Biochemist: Our starting design is a 65-residue minibinder against a phage protein from Hyphomicrobiales.

The target is: MIEVQRVGEGDPLDFEVVVREGESETRHRVTMSDVKSKQLTAGKHTPERCLEAAFRFLLDREPKESILARFDMSVISRYFPEFEQELPRYLSRL

The binder is: NEPTEEEKEELERILTTLFRLYREAYSARNEARANGDAEREAIAEQIMAIIRRELAFLLDVQAEM

The predicted pose of the binder on its target:
């Protein structure tokens, strides 16, 4: 289960993401520029849905404990070059 | 003292190199998995874990610059 909550105003957008699996959970602080959010979603999804899709992409590839505790959204494609190509697939499944 | 532009650029070059090595290990892990080569898959995963730890540390350093 992935929960996304906006925790700040302004640019970059600022979020807390909680990933729960059974009785364990991890928390992640993620920033994302408004421009990047619109680029990633083609303007058709909220930043929160963008983050949920991004975390589903990450969880298919690594355990929640391996996801950085704090990062900017731009970091994901540096770890996984297919991120921007694959993200639409994850957005369509929300 | 504030970090120089040269120090910021050097850190970014180090990060770029580590991300490249991570992506190479990630590609190797996926190939090994597709081939059912559990030994090579485990080796690649160990390399990824080592690099991920270094990246997490250096990204935190960069964020504080």
């Amino acid at each position: 289960m992935i929960e996304v909550q906006r925790v700040g105003e302004g640019d970059p957008l600022d979020f807390e993401v909680v990933v729960r699996e059974g009785e364990s959970e991890t928390r992640h602080r993620v920033t994302m520029s408004d421009v990047k959010s619109k680029q990633l979603t083609a303007g058709k999804h909220t930043p929160e849905r963008c983050l949920e899709a991004a975390f589903r992409f990450l969880l298919d590839r690594e355990p929640k404990e391996s996801i950085l505790a704090r990062f900017d959204m731009s970091v994901i494609s540096r770890y996984f070059p297919e991120f921007e190509q694959e993200l639409p697939r994850y957005l369509s499944r929300l | 003292n504030e970090p120089t532009e040269e120090e910021k650029e050097e850190l970014e070059r180090i990060l770029t190199t580590l991300f490249r090595l991570y992506r190479e290990a990630y590609s190797a892990r996926n190939e090994a998995r597709a081939n059912g080569d559990a030994e090579r898959e485990a080796i690649a995963e160990q390399i990824m874990a080592i690099i991920r730890r270094e990246l997490a540390f250096l990204l935190d350093v960069q964020a504080e610059m």

How does it sit?

Structural biologist: Every structure and outcome here is a computed prediction, untested by experiment. On the binder's first helix, E12 forms a salt bridge with target R78, T16 hydrogen-bonds to it, and R23 bonds to its backbone. Binder F19 and Y22 lie against target Y79, while binder Y26 meets target R61, F80 and E82. From the second helix, R52 engages target E62 and S66, and binder L55 and L59 cover target Y79 and V75, respectively.

Biochemist: Is F19Y likely to hurt the interaction?

Structural biologist: Yes, it is predicted to. The ring keeps target R78 and Y79 and adds V75, but binder R52 loses its salt bridge to target E62. The added hydroxyl may be poorly suited to this largely nonpolar patch.

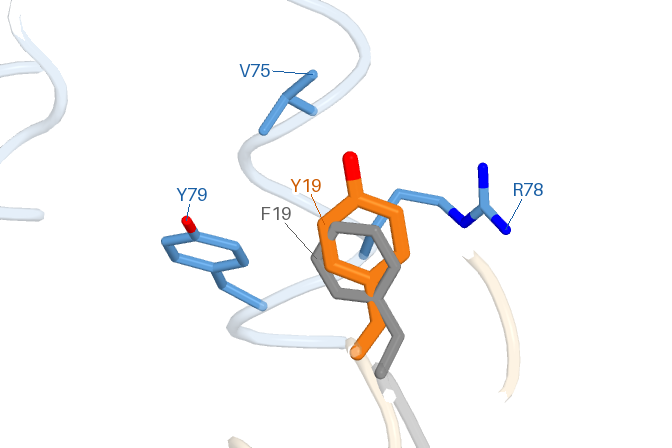
F19Y is shown near target V75, R78 and Y79, with the old side chain gray, the new one orange and target residues blue. Each close-up shows one of several predicted models, with close polar atoms joined by dashes; a bond that most other predictions lack is treated as absent in the text.

Biochemist: If the starting design acquires R23Y/Y26N, which way does binding move?

Structural biologist: Downward, in the prediction. Binder position 23 loses its hydrogen bond to the target R78 backbone, and the small N26 only grazes target R61 and F80. Either loss could be responsible.

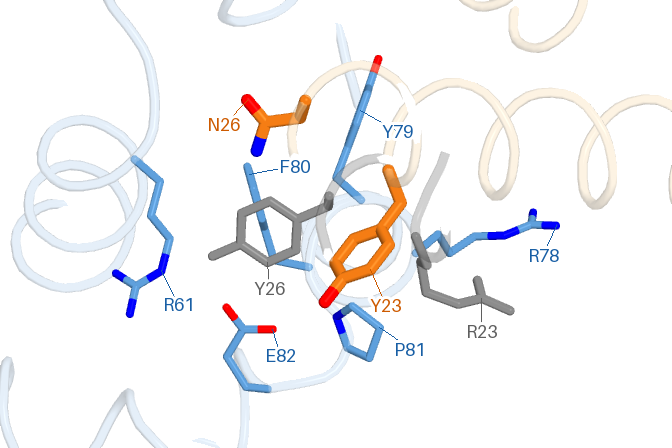
R23Y/Y26N is shown with target R61, R78, Y79, F80, P81 and E82.

Biochemist: What is the expected outcome of A34G?

Structural biologist: Predicted binding improves, so this becomes the working design. Neither residue holds a target contact, but binder R23 gains target Y79 and binder R29 bonds to the target R61 backbone, although binder R52 loses its salt bridge. Glycine may allow a backbone adjustment that reseats the first helix.

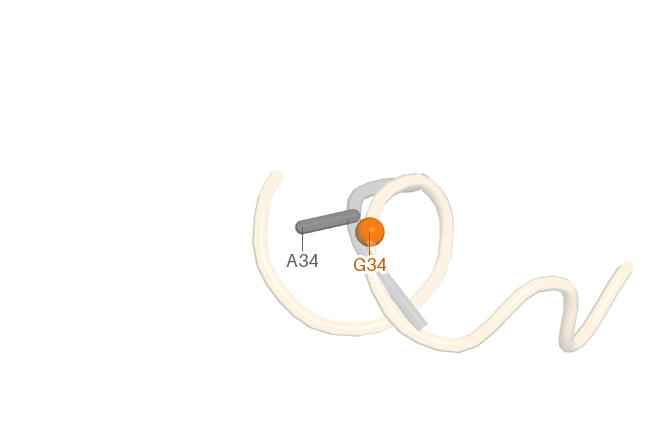
A34G is shown with the old binder overlaid on the new pose and no target residue nearby.

Biochemist: True or false: Y22A changes the working design's binding very little.

Structural biologist: False; modelled binding deteriorates sharply. In the working design, Y22 hydrogen-bonds to target E62 and rests against target Y79. Alanine keeps a contact with that ring but loses the bond, and binder R52 trades its bond to target S66 for a salt bridge with target E62. Tyrosine probably suits this spot by offering both a broad face and a polar tip.

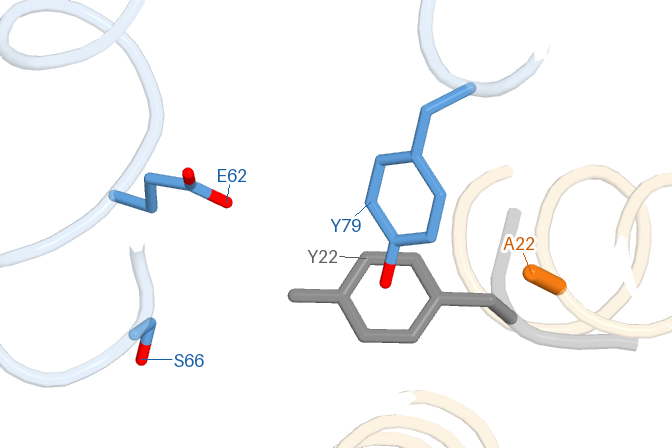
Y22A is shown with target E62, S66 and Y79.

Biochemist: Does E12I/R23L/D60S weaken the interaction?

Structural biologist: Yes, the predicted loss is large, and the binder cannot be placed reliably. Nonpolar side chains cannot reproduce the bonds from binder E12 and R23 to target R78. That seems a likelier cause than losing binder D60, which only brushes target R70, but the effects are not separated.

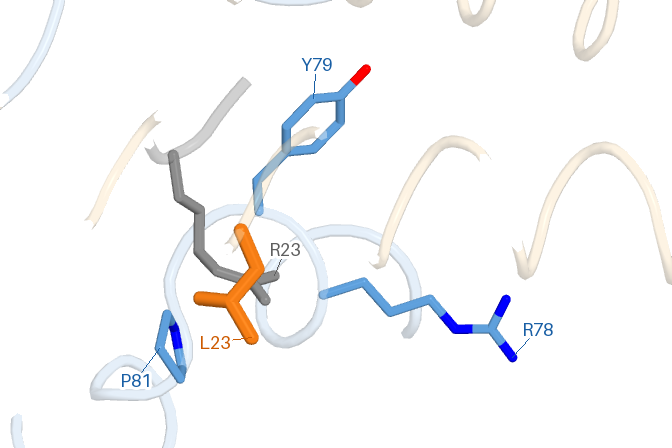
R23L is shown with target R78, Y79 and P81.

Biochemist: Could you tell me whether L15M is likely to hurt?

Structural biologist: Yes, weaker binding is expected. Both side chains only skim target R78, but binder F19 loses target V75. Leucine may help position that neighbouring ring.

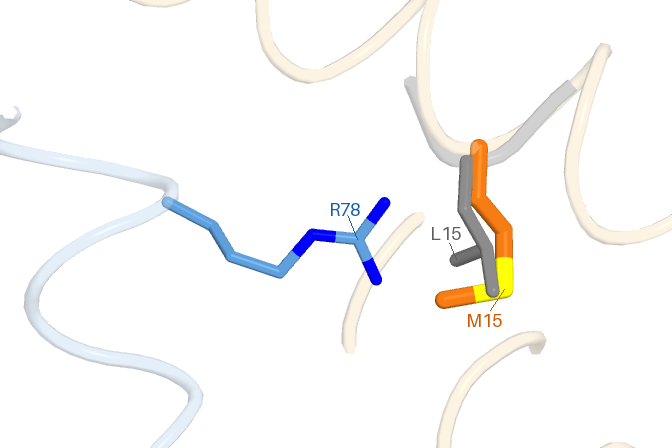
L15M is shown with target R78.

Biochemist: Suppose the working design acquires L15I/L55V. Where does binding go?

Structural biologist: Down, by the prediction. Binder position 15 remains marginal at target R78, while the shorter V55 nearly loses target Y79 and binder Y26 slips from target R61. Lost reach at 55 is a plausible cause, though the isoleucine may contribute.

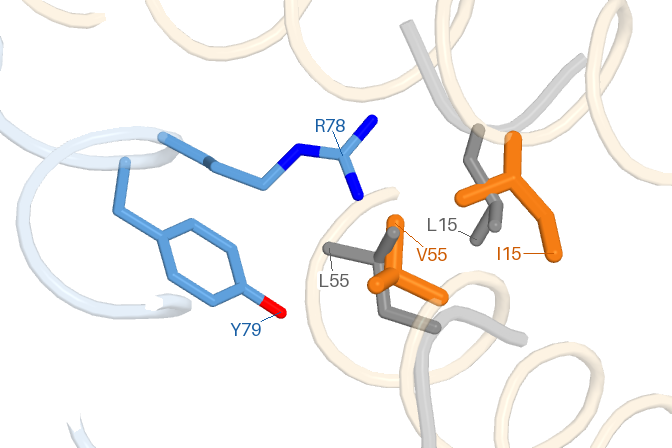
L15I/L55V is shown with target R78 and Y79.

Biochemist: What should we expect from E12Q/F19I?

Structural biologist: Much poorer predicted binding, with no dependable placement. Glutamine lacks the charge for a salt bridge to target R78, and isoleucine lacks the flat ring that spans target V75, R78 and Y79. Both changes may matter.

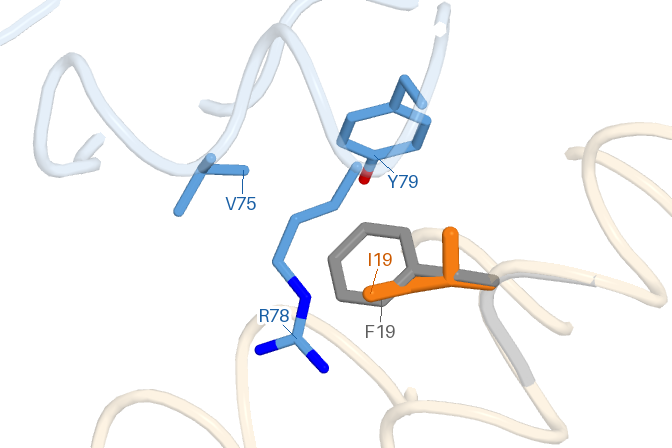
F19I is shown with target V75, R78 and Y79, the variant overlaid on the earlier design's pose.

Biochemist: True or false: Y26K makes little difference.

Structural biologist: False; computed binding worsens. The tyrosine lies against target R61 and F80, whereas lysine scarcely reaches target Y79 and F80. Binder Y22 and R29 also lose hydrogen bonds. A flexible, positive chain is probably a poor substitute for a ring beside an arginine.

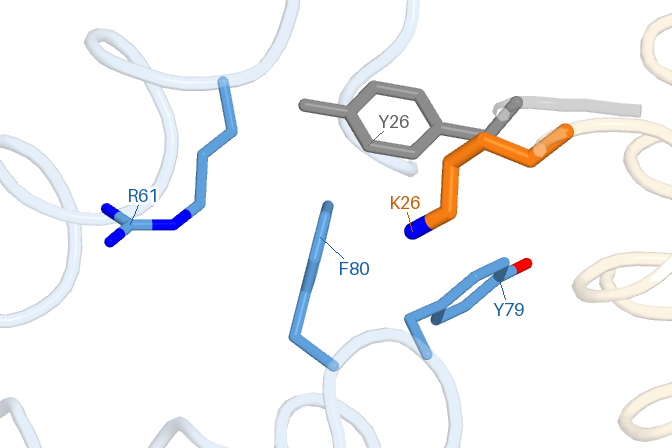
Y26K is shown with target R61, Y79 and F80.

Biochemist: Does T16S/Y26F weaken the interaction?

Structural biologist: No, it is predicted to tighten, and both replacements join the working design. Serine keeps the hydrogen bond to target R78, and phenylalanine keeps target R61 and F80. The threonine methyl and tyrosine hydroxyl appear dispensable, but these unchanged contacts do not explain the gain.

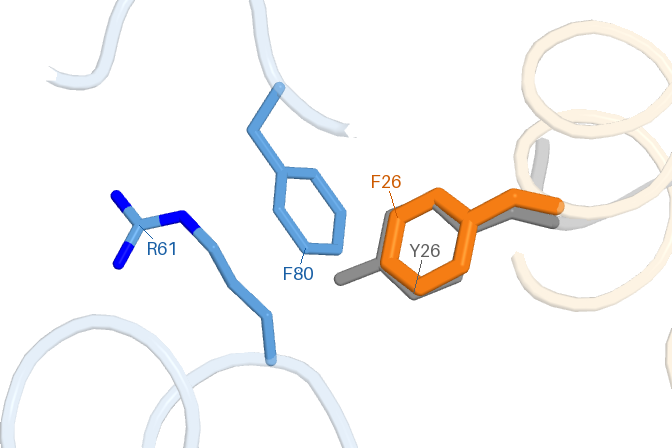
Y26F is shown with target R61 and F80.

Biochemist: Is R20Q/E45I/E54K likely to do harm?

Structural biologist: No, predicted binding stays about the same, and the variant is not carried forward. None of these binder positions engages the target steadily, before or after, which may be why they tolerate changes in charge.

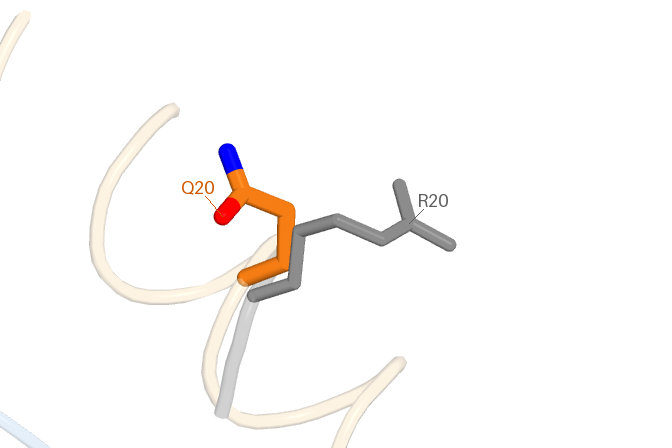
R20Q is shown with no target residue close enough to draw.

Biochemist: With S16I/F19L, which way would binding move?

Structural biologist: Steeply downward, as modelled, and the binder's position becomes uncertain. Isoleucine has no hydroxyl to bond to target R78, while leucine, though nonpolar, may not cover target V75, R78 and Y79 as the ring does. Their shares of the loss are unknown.

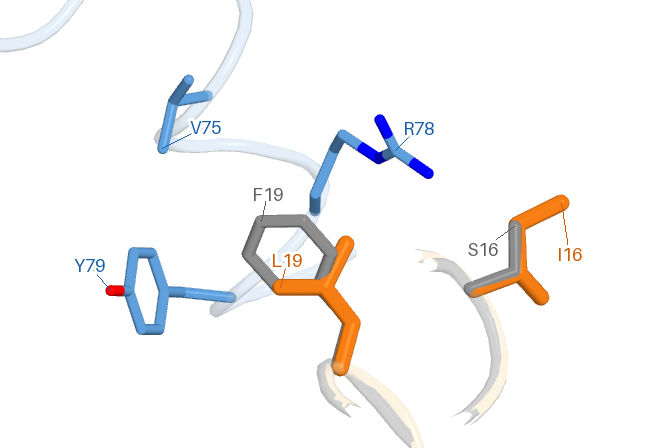
S16I/F19L is shown with target V75, R78 and Y79, the variant overlaid on the earlier design's pose.

Biochemist: How should L11V/A25L/E41A compare with the working design?

Structural biologist: Binding is predicted to improve, and the working design takes all three. They make no lasting target contact themselves. However, binder F26 now reaches target E62, and binder R29 exchanges its bond to the target R61 backbone for a salt bridge with that same glutamate. The benefit looks indirect and cannot be assigned to one replacement.

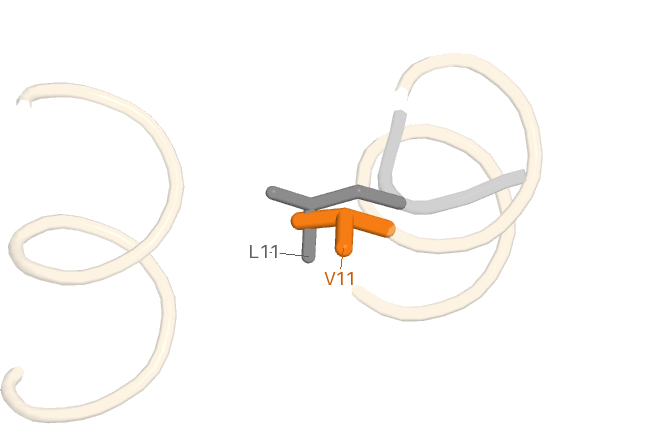
L11V is shown with no target residue close enough to draw.

Biochemist: True or false: F19I/A56T leaves binding much as it is.

Structural biologist: False; predicted binding falls greatly, and no trustworthy complex emerges. The ring over target V75, R78 and Y79 is again removed. Binder A56 only brushes target L68, so the ring seems the likelier cause, though a bulkier threonine could also interfere.

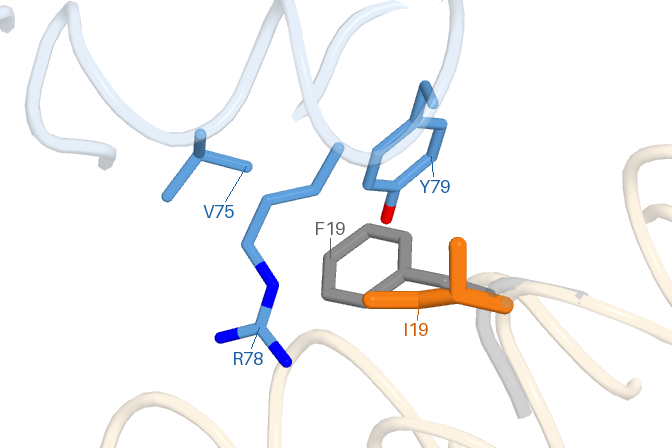
F19I is shown with target V75, R78 and Y79.

Biochemist: Does L15A/R52K weaken the interaction?

Structural biologist: Yes, severely, in the prediction. Arginine engages target S66; lysine bonds to that residue's backbone, forms a salt bridge with target E62 and meets target L68 and Y79. But binder F26 and R29 lose target E62, and binder F19 loses target V75, as with L15M. Lysine may compete for the glutamate, while alanine, still only skimming target R78, may leave binder F19 unsupported.

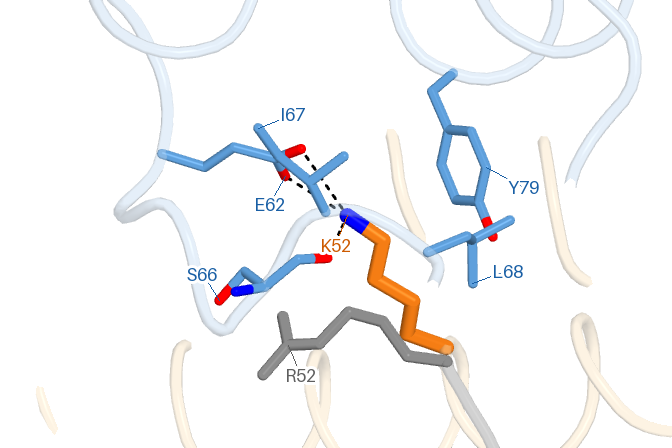
R52K is shown with target E62, S66, I67, L68 and Y79.

Biochemist: Is the reversal F26Y likely to hurt?

Structural biologist: No, computed binding is about the same, and the working design keeps phenylalanine. Both rings rest against target R61 and F80. Tyrosine gives up target E62 but bonds to the target R61 backbone, and binder R52 gains a salt bridge with target E62. These exchanges may balance out.

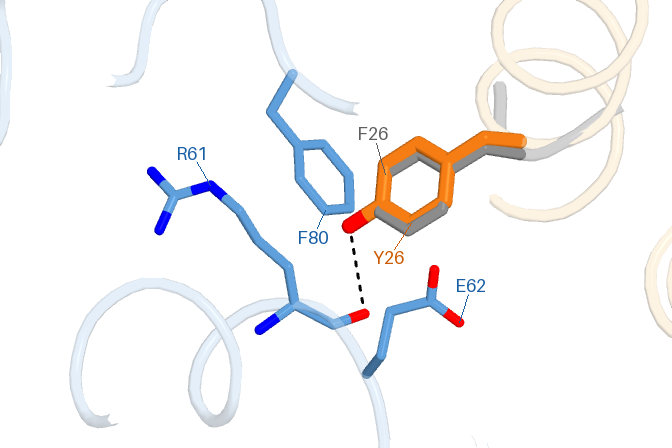
F26Y is shown with target R61, E62 and F80.

Biochemist: If the working design acquires F19I/L59V, where does binding go?

Structural biologist: Far down, as predicted, with no reliable arrangement on the target. Binder F19 and L59 both lie against target V75, so shrinking them together probably leaves that nonpolar patch poorly covered.

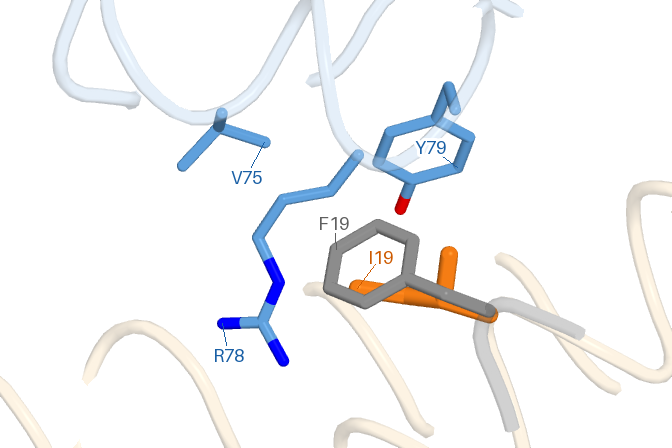
F19I is shown with target V75, R78 and Y79.

Biochemist: What is the expected outcome of E12R/M48V/R52V?

Structural biologist: Modelled binding is greatly impaired, and the placement is unreliable. Arginine at binder position 12 would repel target R78, and valine at 52 cannot make the side-chain hydrogen bond to target S66. Binder M48 only grazes target E62, but its replacement may contribute too.

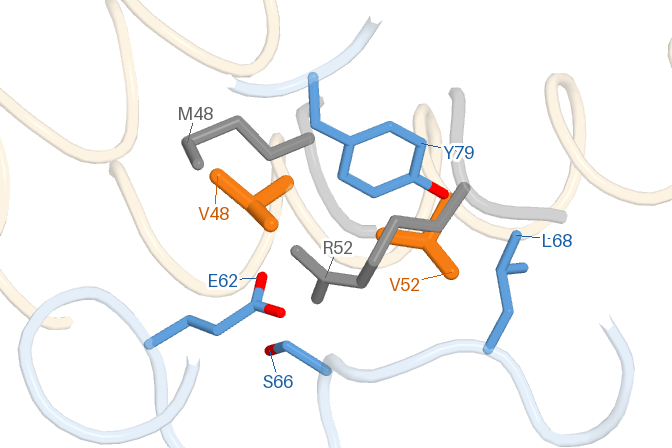
M48V/R52V is shown with target E62, S66, L68 and Y79.

Biochemist: Which design comes out best overall?

Structural biologist: The one carrying L11V/T16S/A25L/Y26F/A34G/E41A. It is predicted to bind far better than the start, with a confidently modelled interface.

Its sequence is: NEPTEEEKEEVERILSTLFRLYRELFSARNEARGNGDAERAAIAEQIMAIIRRELAFLLDVQAEM

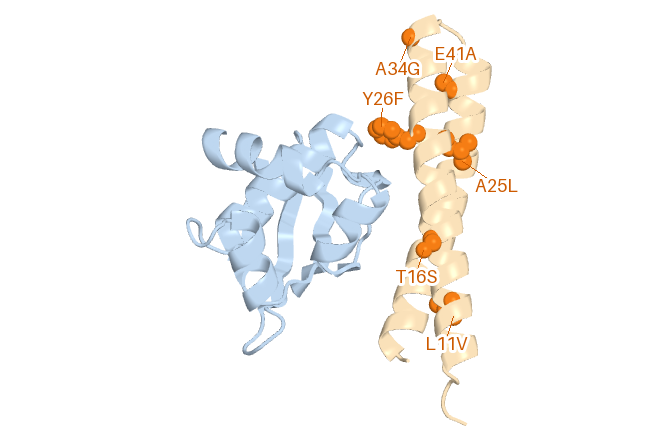
The whole final complex is shown with the target pale blue, the binder pale orange and side chains that differ from the start as orange spheres.

Biochemist: What does this target want from a binder?

Structural biologist: The predictions favor nonpolar cover over target V75 and Y79, supplied by binder F19, L55 and L59, with leucine kept at 15. They also favor tyrosine at binder position 22, linking target Y79 and E62, and phenylalanine or tyrosine at 26, against target R61 and F80. Target R78 is met by binder glutamate at 12, a small hydroxyl side chain at 16 and arginine at 23, while binder R29 and R52 engage target E62 and S66, respectively. Replacements outside the interface can help as well.

The predictions disfavor alanine at binder position 22, lysine at 26 and methionine at 15. Every variant replacing binder F19 fares worse, though only tyrosine is tried alone. Replacing binder E12, R23 or R52, or shortening L55 or L59, also looks best avoided, although that evidence comes from combined replacements.